An arginine follows a phenylalanine and a string of alternating prolines in a loop of the probable L-asparaginase (ansA) from Deinococcus radiodurans. This enzyme is the target for an 80-residue minibinder.

Target: MPASLPRLALIHTGGTIASRPSPDGRGLTPQTPPALPGLEGVQVSEHQPFNLPSPHVTPAHMQQLAHLIEQLAGGHDAVVVTHGTDTLEETAFFLHLCLPAGLPVVLTGSMRHAEEVSWDGPGNLLDAAQVALCPQTAGRGPLVVFGGDIFDARTVTKVHTSAVDAFGGYPGPIGRIDRTAAGPQVHYFARPEPRPTFRPVTLERRVEILYAYAGWQGEGYAGALERADGLVIAALGTGNLPPELLPLIAATDKPVVLATRTHAGPILPVYGYAGGGATLVEAGAIPASFLNAHKARLLLLVLLNLGASREDIRRVFTQGVF

Starting binder: SKVTIELRVDSPEEARKILWEIFFLAYKYGAEVEVYIRNGKVTFTIEVNDPEEAERIAEEIKKLAEELGLKVEVEVREKE

All structures and binding changes here are computed predictions, not observations. Each candidate is made from, and compared with, the best design so far, called the reference.

## Candidate 1: Helix 1 and strand 2

W20I/F24Q/V33N/E34Y appears inconsequential for predicted binding. The binder gives up two aromatic rings on helix 1, while strand 2 gains an amide and a tyrosine. Neither this variant nor the start can be placed reliably on the target, so the start remains the reference.

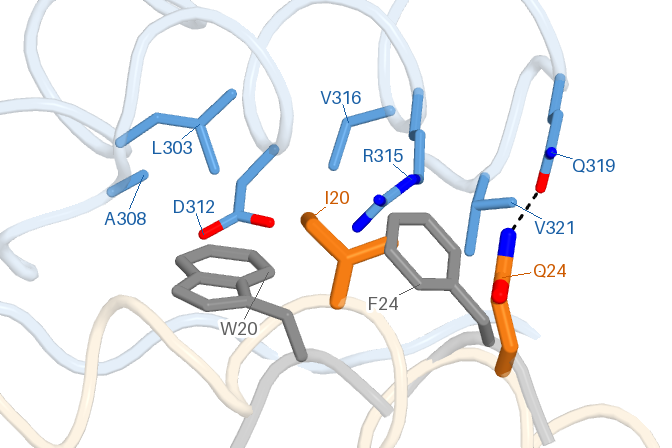
W20I and F24Q near target L303, D312, R315 and V321, with old side chains gray, new ones orange and target residues blue. The close-ups each come from a single predicted structure, whose polar contacts are dashed; the description keeps to bonds found in a majority of the models.

## Candidate 2: Hydrophobic exchanges

The L19F/F23I/V35I variant is predicted to bind as poorly as the reference. Redistributing hydrophobic bulk across helix 1 and strand 2 still yields no convincing complex, and the substitutions are dropped.

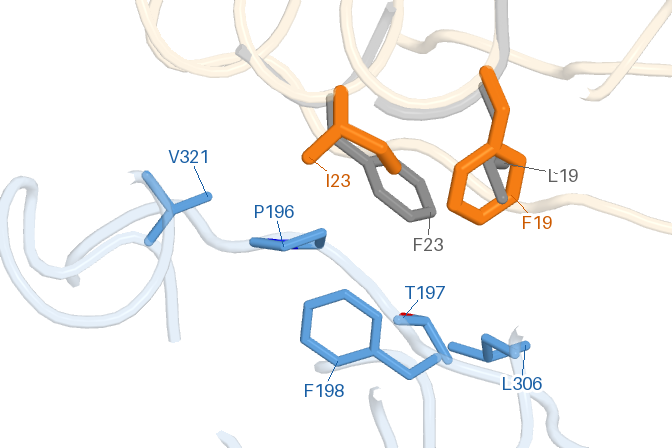
F23I and L19F with target P196, F198, L306 and V321.

## Candidate 3: Across the sheet and helix

E6T/F23I/V35F/T45W/E47R in the binder: likely a far better binder than the reference, by prediction. A defined interface emerges. On helix 1, I23 rests against target P196. On strand 2, F35 lies against target R199 and hydrogen-bonds to it through its own backbone. Binder T6, W45 and R47 make no consistent target contact.

F23I did not rescue candidate 2, so the ring at 35 is a plausible contributor, but no substitution is isolated. All five carry forward.

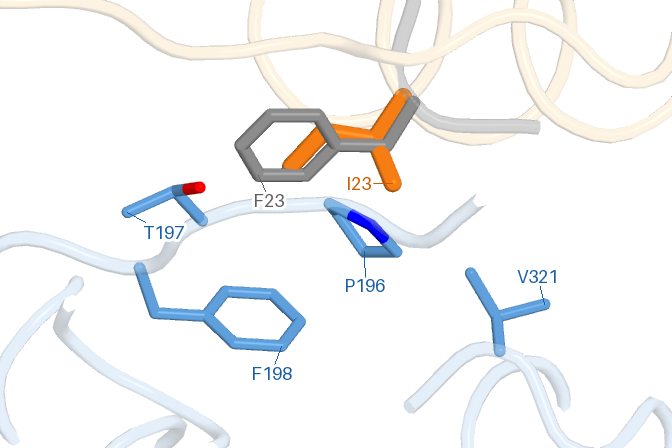
F23I with target P196, T197, F198 and V321.

## Candidate 4: Larger side chains

Computed for Y27W/V33I/F35Y: much weaker binding to the target. In the reference, Y27 on helix 1 hydrogen-bonds to the backbone of target Q319 and touches V321. Binder V33 sits against target P196 and pairs backbone to backbone with T197, near the binder's F35.

With all three enlarged, no reliable complex remains, and the responsible change cannot be singled out. The reference stays.

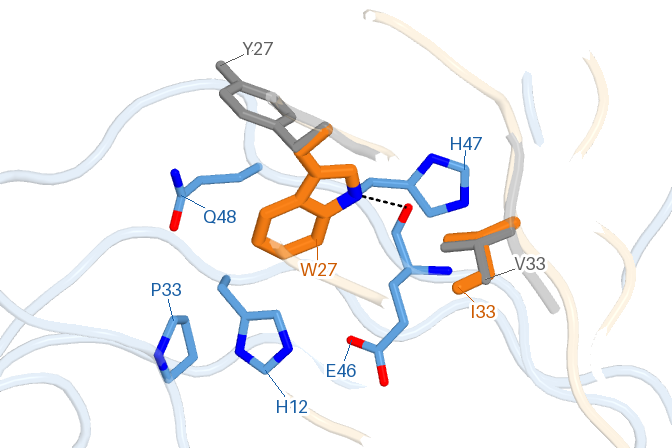
Y27W and V33I, with the old binder laid onto the new pose, near target H12, P33, E46, H47 and Q48.

## Candidate 5: Branched residues in the sheet

There is reason to expect that V33I/T43V makes binding weaker. Binder I33 keeps valine's contact with target P196 and its backbone bond to T197, while position 43 on strand 3 stays off the interface. The contacts do not explain the loss, though an extra carbon might fit awkwardly where the backbones pair. Neither change is kept.

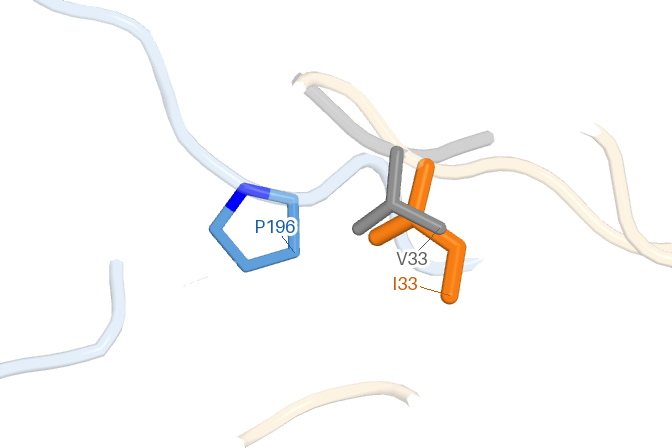
V33I beside target P196.

## Candidate 6: Polar replacements for rings

F24Y/E34S/F35E appears highly detrimental to predicted binding. In the reference, binder F24 nestles among target D312, R315, V316 and V321, and E34 forms a salt bridge with target R199.

The variant has no dependable placement and is discarded. Burying a hydroxyl at 24 or a charge at 35 could be costly, since both must shed water, and serine at 34 cannot form the salt bridge.

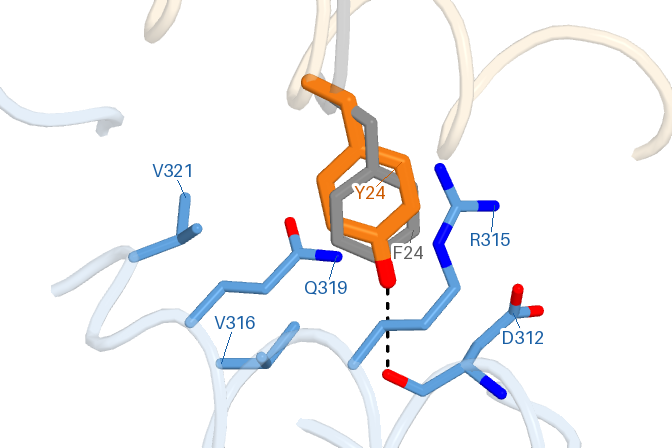
F24Y with target D312, R315, V316 and V321.

## Candidate 7: Helix 1 and three strands

The complex between the target and the L7F/Y27W/E32Q/T43V variant is predicted to be tighter than the reference's. Binder W27 gives up tyrosine's hydrogen bond to target Q319 but spreads over P196, G320 and V321. Its broad indole ring seems suited to bridging these two loops.

Binder Q32 touches target P194 as glutamate did, F7 and V43 have no stable target contacts, and the unchanged Y36 now leans on and hydrogen-bonds to target R199. Y27W and T43V each appeared in a losing candidate, so context matters. All four join the reference.

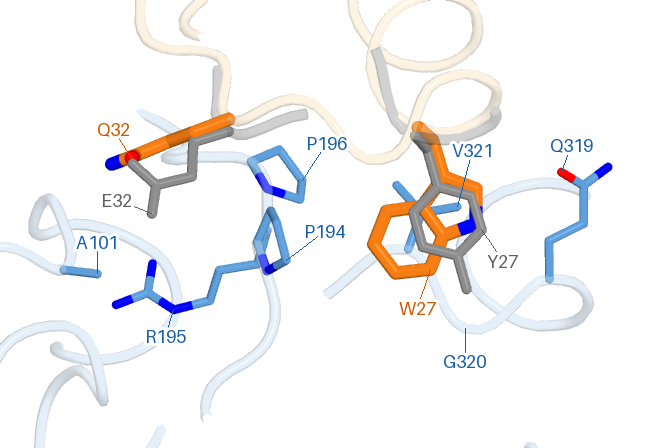
Y27W and E32Q with target P194, P196, G320 and V321.

## Candidate 8: Strand 2 and the loop before it

A31V/E34Q in the binder: likely a poorer binder than the reference, as modelled. Loop residue 31 only grazes target P194, before and after. Residue 34 moves from target P100 to T197 and hydrogen-bonds to R199, while binder Y36 loses its hold on that arginine. The exchange may be unfavorable, or the branched valine may strain the loop. The reference is unchanged.

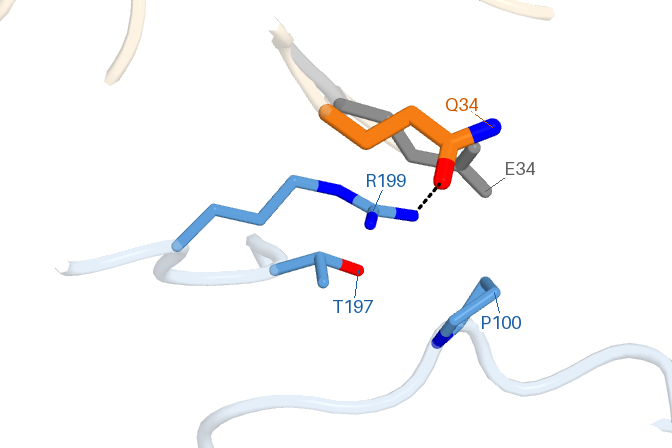
E34Q with target P100, T197 and R199.

## Candidate 9: Charge on strands 2 and 3

Computed for Q32E/R47Y: slightly weaker binding to the target. Binder residue 32 still meets target P194, and 47 remains outside the interface. Elsewhere, binder I23 loses contact with target F198, a small hydrophobic loss that might account for the dip. The pair is set aside.

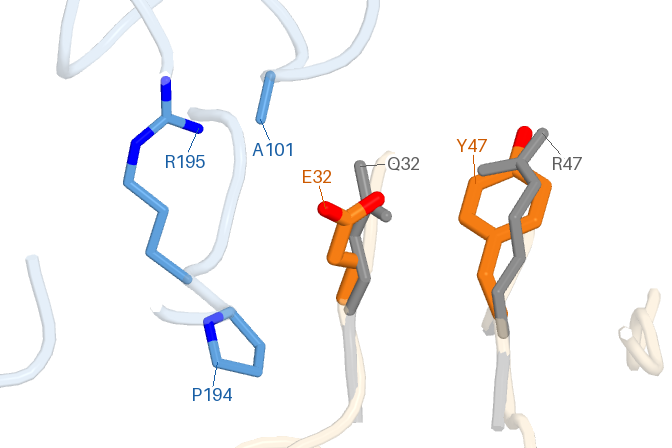
Q32E and R47Y, with target A101, P194 and R195.

## Candidate 10: Positions 21, 31 and 32

E21Y/A31M/Q32D can be expected to weaken binding. On helix 1, E21 forms a salt bridge with target R315, although it also sits near the like-charged D312. Tyrosine engages neither. Binder M31 merely brushes target P194 and R195, while D32 keeps the P194 contact and hydrogen-bonds to the R195 backbone.

Binder R16 and W20 gain contacts around target L306, but F35 leaves L306 and Y36 leaves target R199. The losses seem to outweigh the gains, and the reference stands.

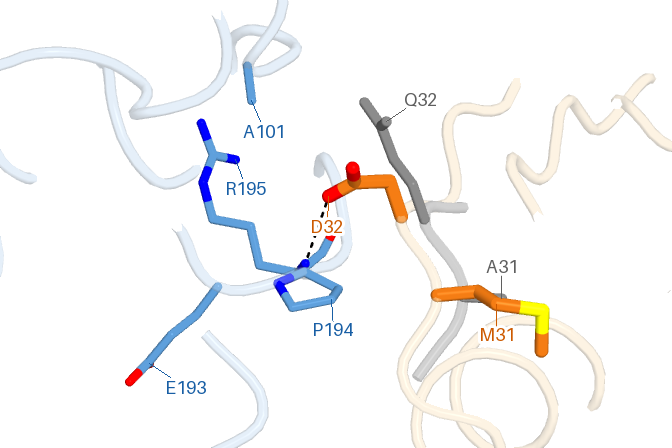
Q32D and A31M with target A101, E193, P194 and R195.

## Candidate 11: Positions 16, 17 and 32

R16Y/K17R/Q32E appears to matter little for predicted binding. On helix 1, Y16 settles against target L306 and G307, which arginine only skimmed, and R17 finds no partner. Binder E32 has just glancing contacts around target P194, and E21 loses its salt bridge to target R315. These effects may cancel, and nothing carries forward.

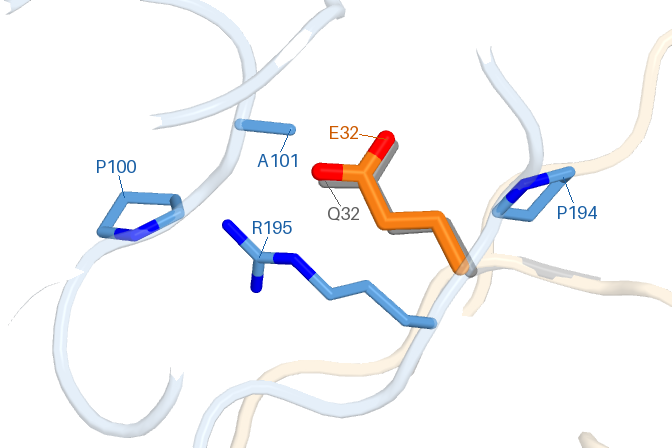
Q32E with target P100, A101, P194 and R195.

## Candidate 12: Swapping an acid and an amide

The Q32E/E34Q variant is predicted to bind the target more tightly than the reference does. Binder Q34 keeps the contact with target P100 and adds a hydrogen bond to R199, for which its amide oxygen is a natural acceptor. Binder E32 trades its firmer contact with target P194 for light touches on P100, A101, P194 and R195.

Neither substitution brought a gain with its earlier partners. Together they move a negative charge along strand 2 without changing net charge, so placement may be what counts. This becomes the reference.

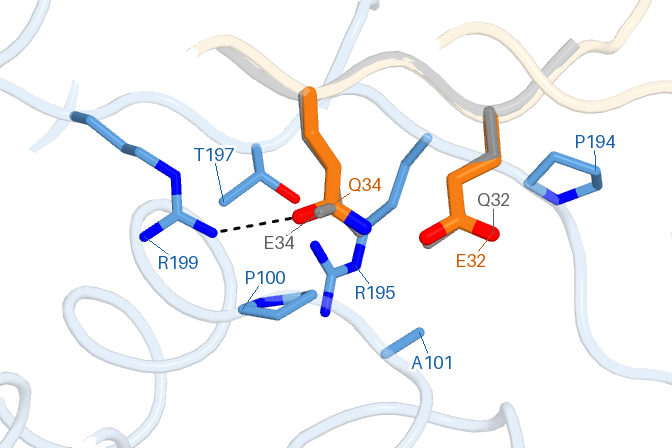
E34Q and Q32E with target P100, P194, R195 and R199.

## Candidate 13: Three conservative changes

K17R/Q34E/V42L in the binder: a predicted step down from the reference. Binder E34 stays on target P100 and forms a salt bridge with R199, and R16 gains another with target D312. Residues 17 and 42 make no lasting target contact.

However, binder I23 comes away from target F198, and W27 from target P196 and G320. Salt bridges compete with water and may not repay that lost packing. The changes are dropped.

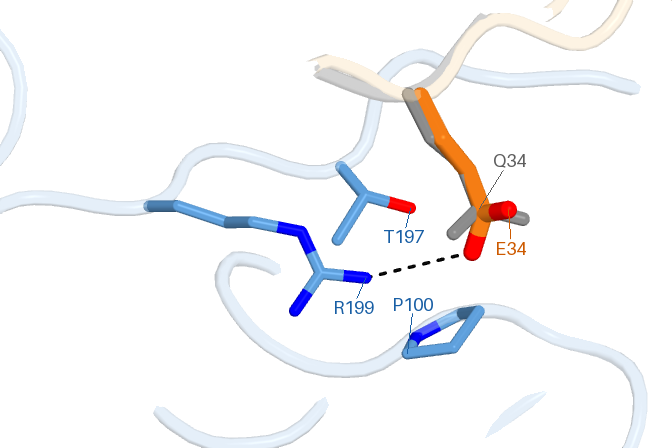
Q34E with target P100, T197 and R199.

## Candidate 14: A loop near the C-terminus

Computed for K71E/E73T: essentially unaltered binding. One charge is reversed and another removed, but neither binder position engages the target before or after. The reference is retained.

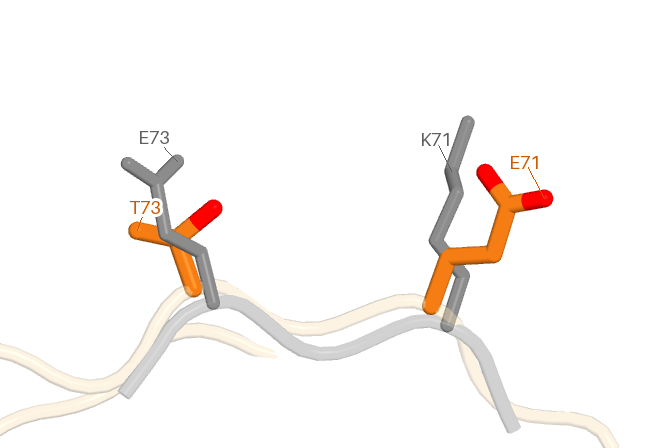
K71E and E73T, with no target residue close enough to draw.

## Candidate 15: Two loops

There is reason to expect that G30N/K71E makes binding stronger. Binder G30, lacking a side chain, hardly reaches target P194, whereas asparagine rests against that proline. Binder E71 still has no target partner, and it accompanied no gain in candidate 14, making G30N the likelier cause. Both carry forward.

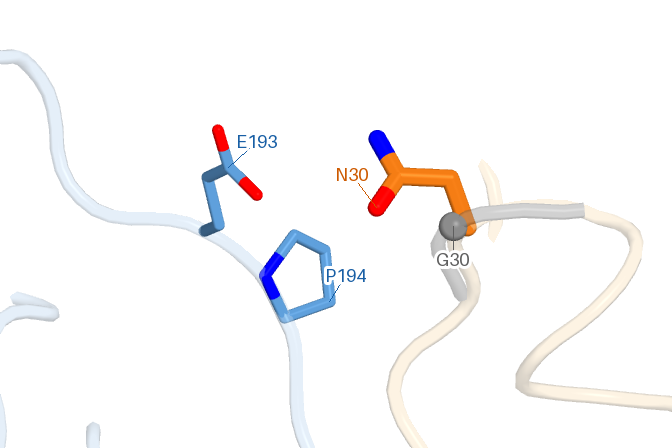
G30N with target E193 and P194.

## Candidate 16: Lysine, arginine and threonine

R8K/K28R/E73T appears neutral for predicted binding. These positions, on strand 1, helix 1 and a loop, all lack persistent target contacts. Binder W20 picks up target V316 without evident benefit, and the reference stays.

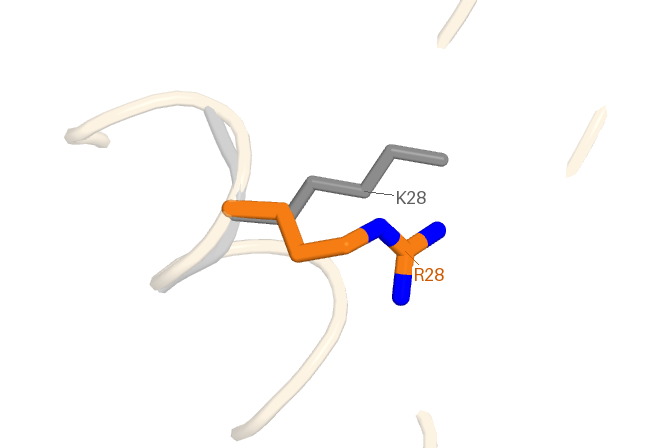
K28R, with no target residue near enough to show.

## Candidate 17: Two positions on helix 1

The L19M/W27H variant is modelled to bind about as tightly as the reference. Binder M19, like leucine, only skims target L306. The smaller H27 keeps target V321 and hydrogen-bonds to the Q319 backbone, as tyrosine did, but gives up P196 and G320.

Binder R16 and W20 gain contacts, I23, N30 and F35 lose some, and E21 approaches the like-charged target D312. The trade seems roughly even, and the variant is not adopted.

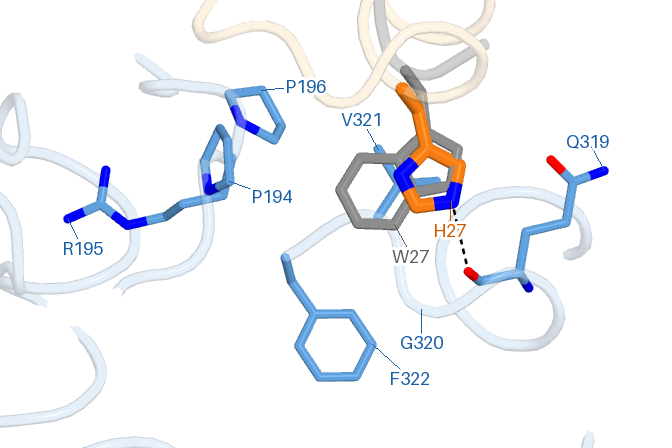
W27H with target P196, Q319, G320 and V321.

## What this target wants

The best design is candidate 15, predicted to bind far better than the start, with moderate confidence in its interface.

Final binder: SKVTITFRVDSPEEARKILWEIIFLAWKYNAEVQFYIRNGKVVFWIRVNDPEEAERIAEEIKKLAEELGLEVEVEVREKE

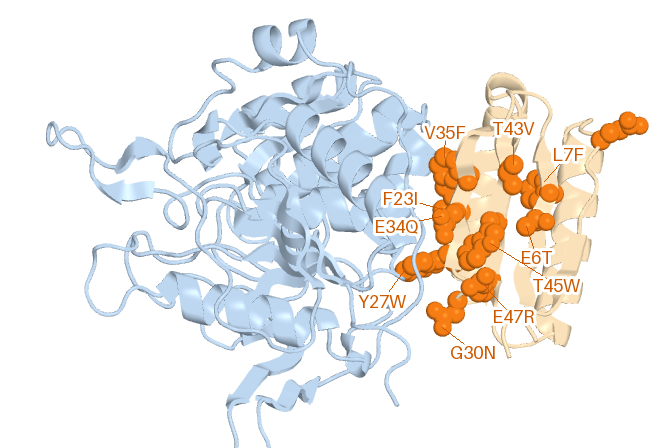
The final complex, with the target pale blue, the binder pale orange and side chains that differ from the start as orange spheres.

The predictions favor a hydrophobic helix face beside a strand that pairs with the target's loop. On the helix, W20 covers target F198, L303, L306, A308 and D312, I23 meets target P196 and F198, and F24 fits against target D312, R315, V316 and V321. Position 27 suits a ring near target V321, with tryptophan and histidine faring similarly in the combination tried.

On the strand, the favored residues are a compact V33 bonded to the target's T197 backbone, a neutral Q34 hydrogen-bonding to target R199 with the acid placed at 32, and F35, which covers target F198 and L306 while its backbone binds R199. In the preceding loop, N30 supplies a side chain for target P194.

The predictions disfavor combinations that add polar groups at binder positions 24 and 35, enlarge 31 or 33, or gain salt bridges at the expense of hydrophobic packing. Because the substitutions came in groups, each of these preferences is an inference.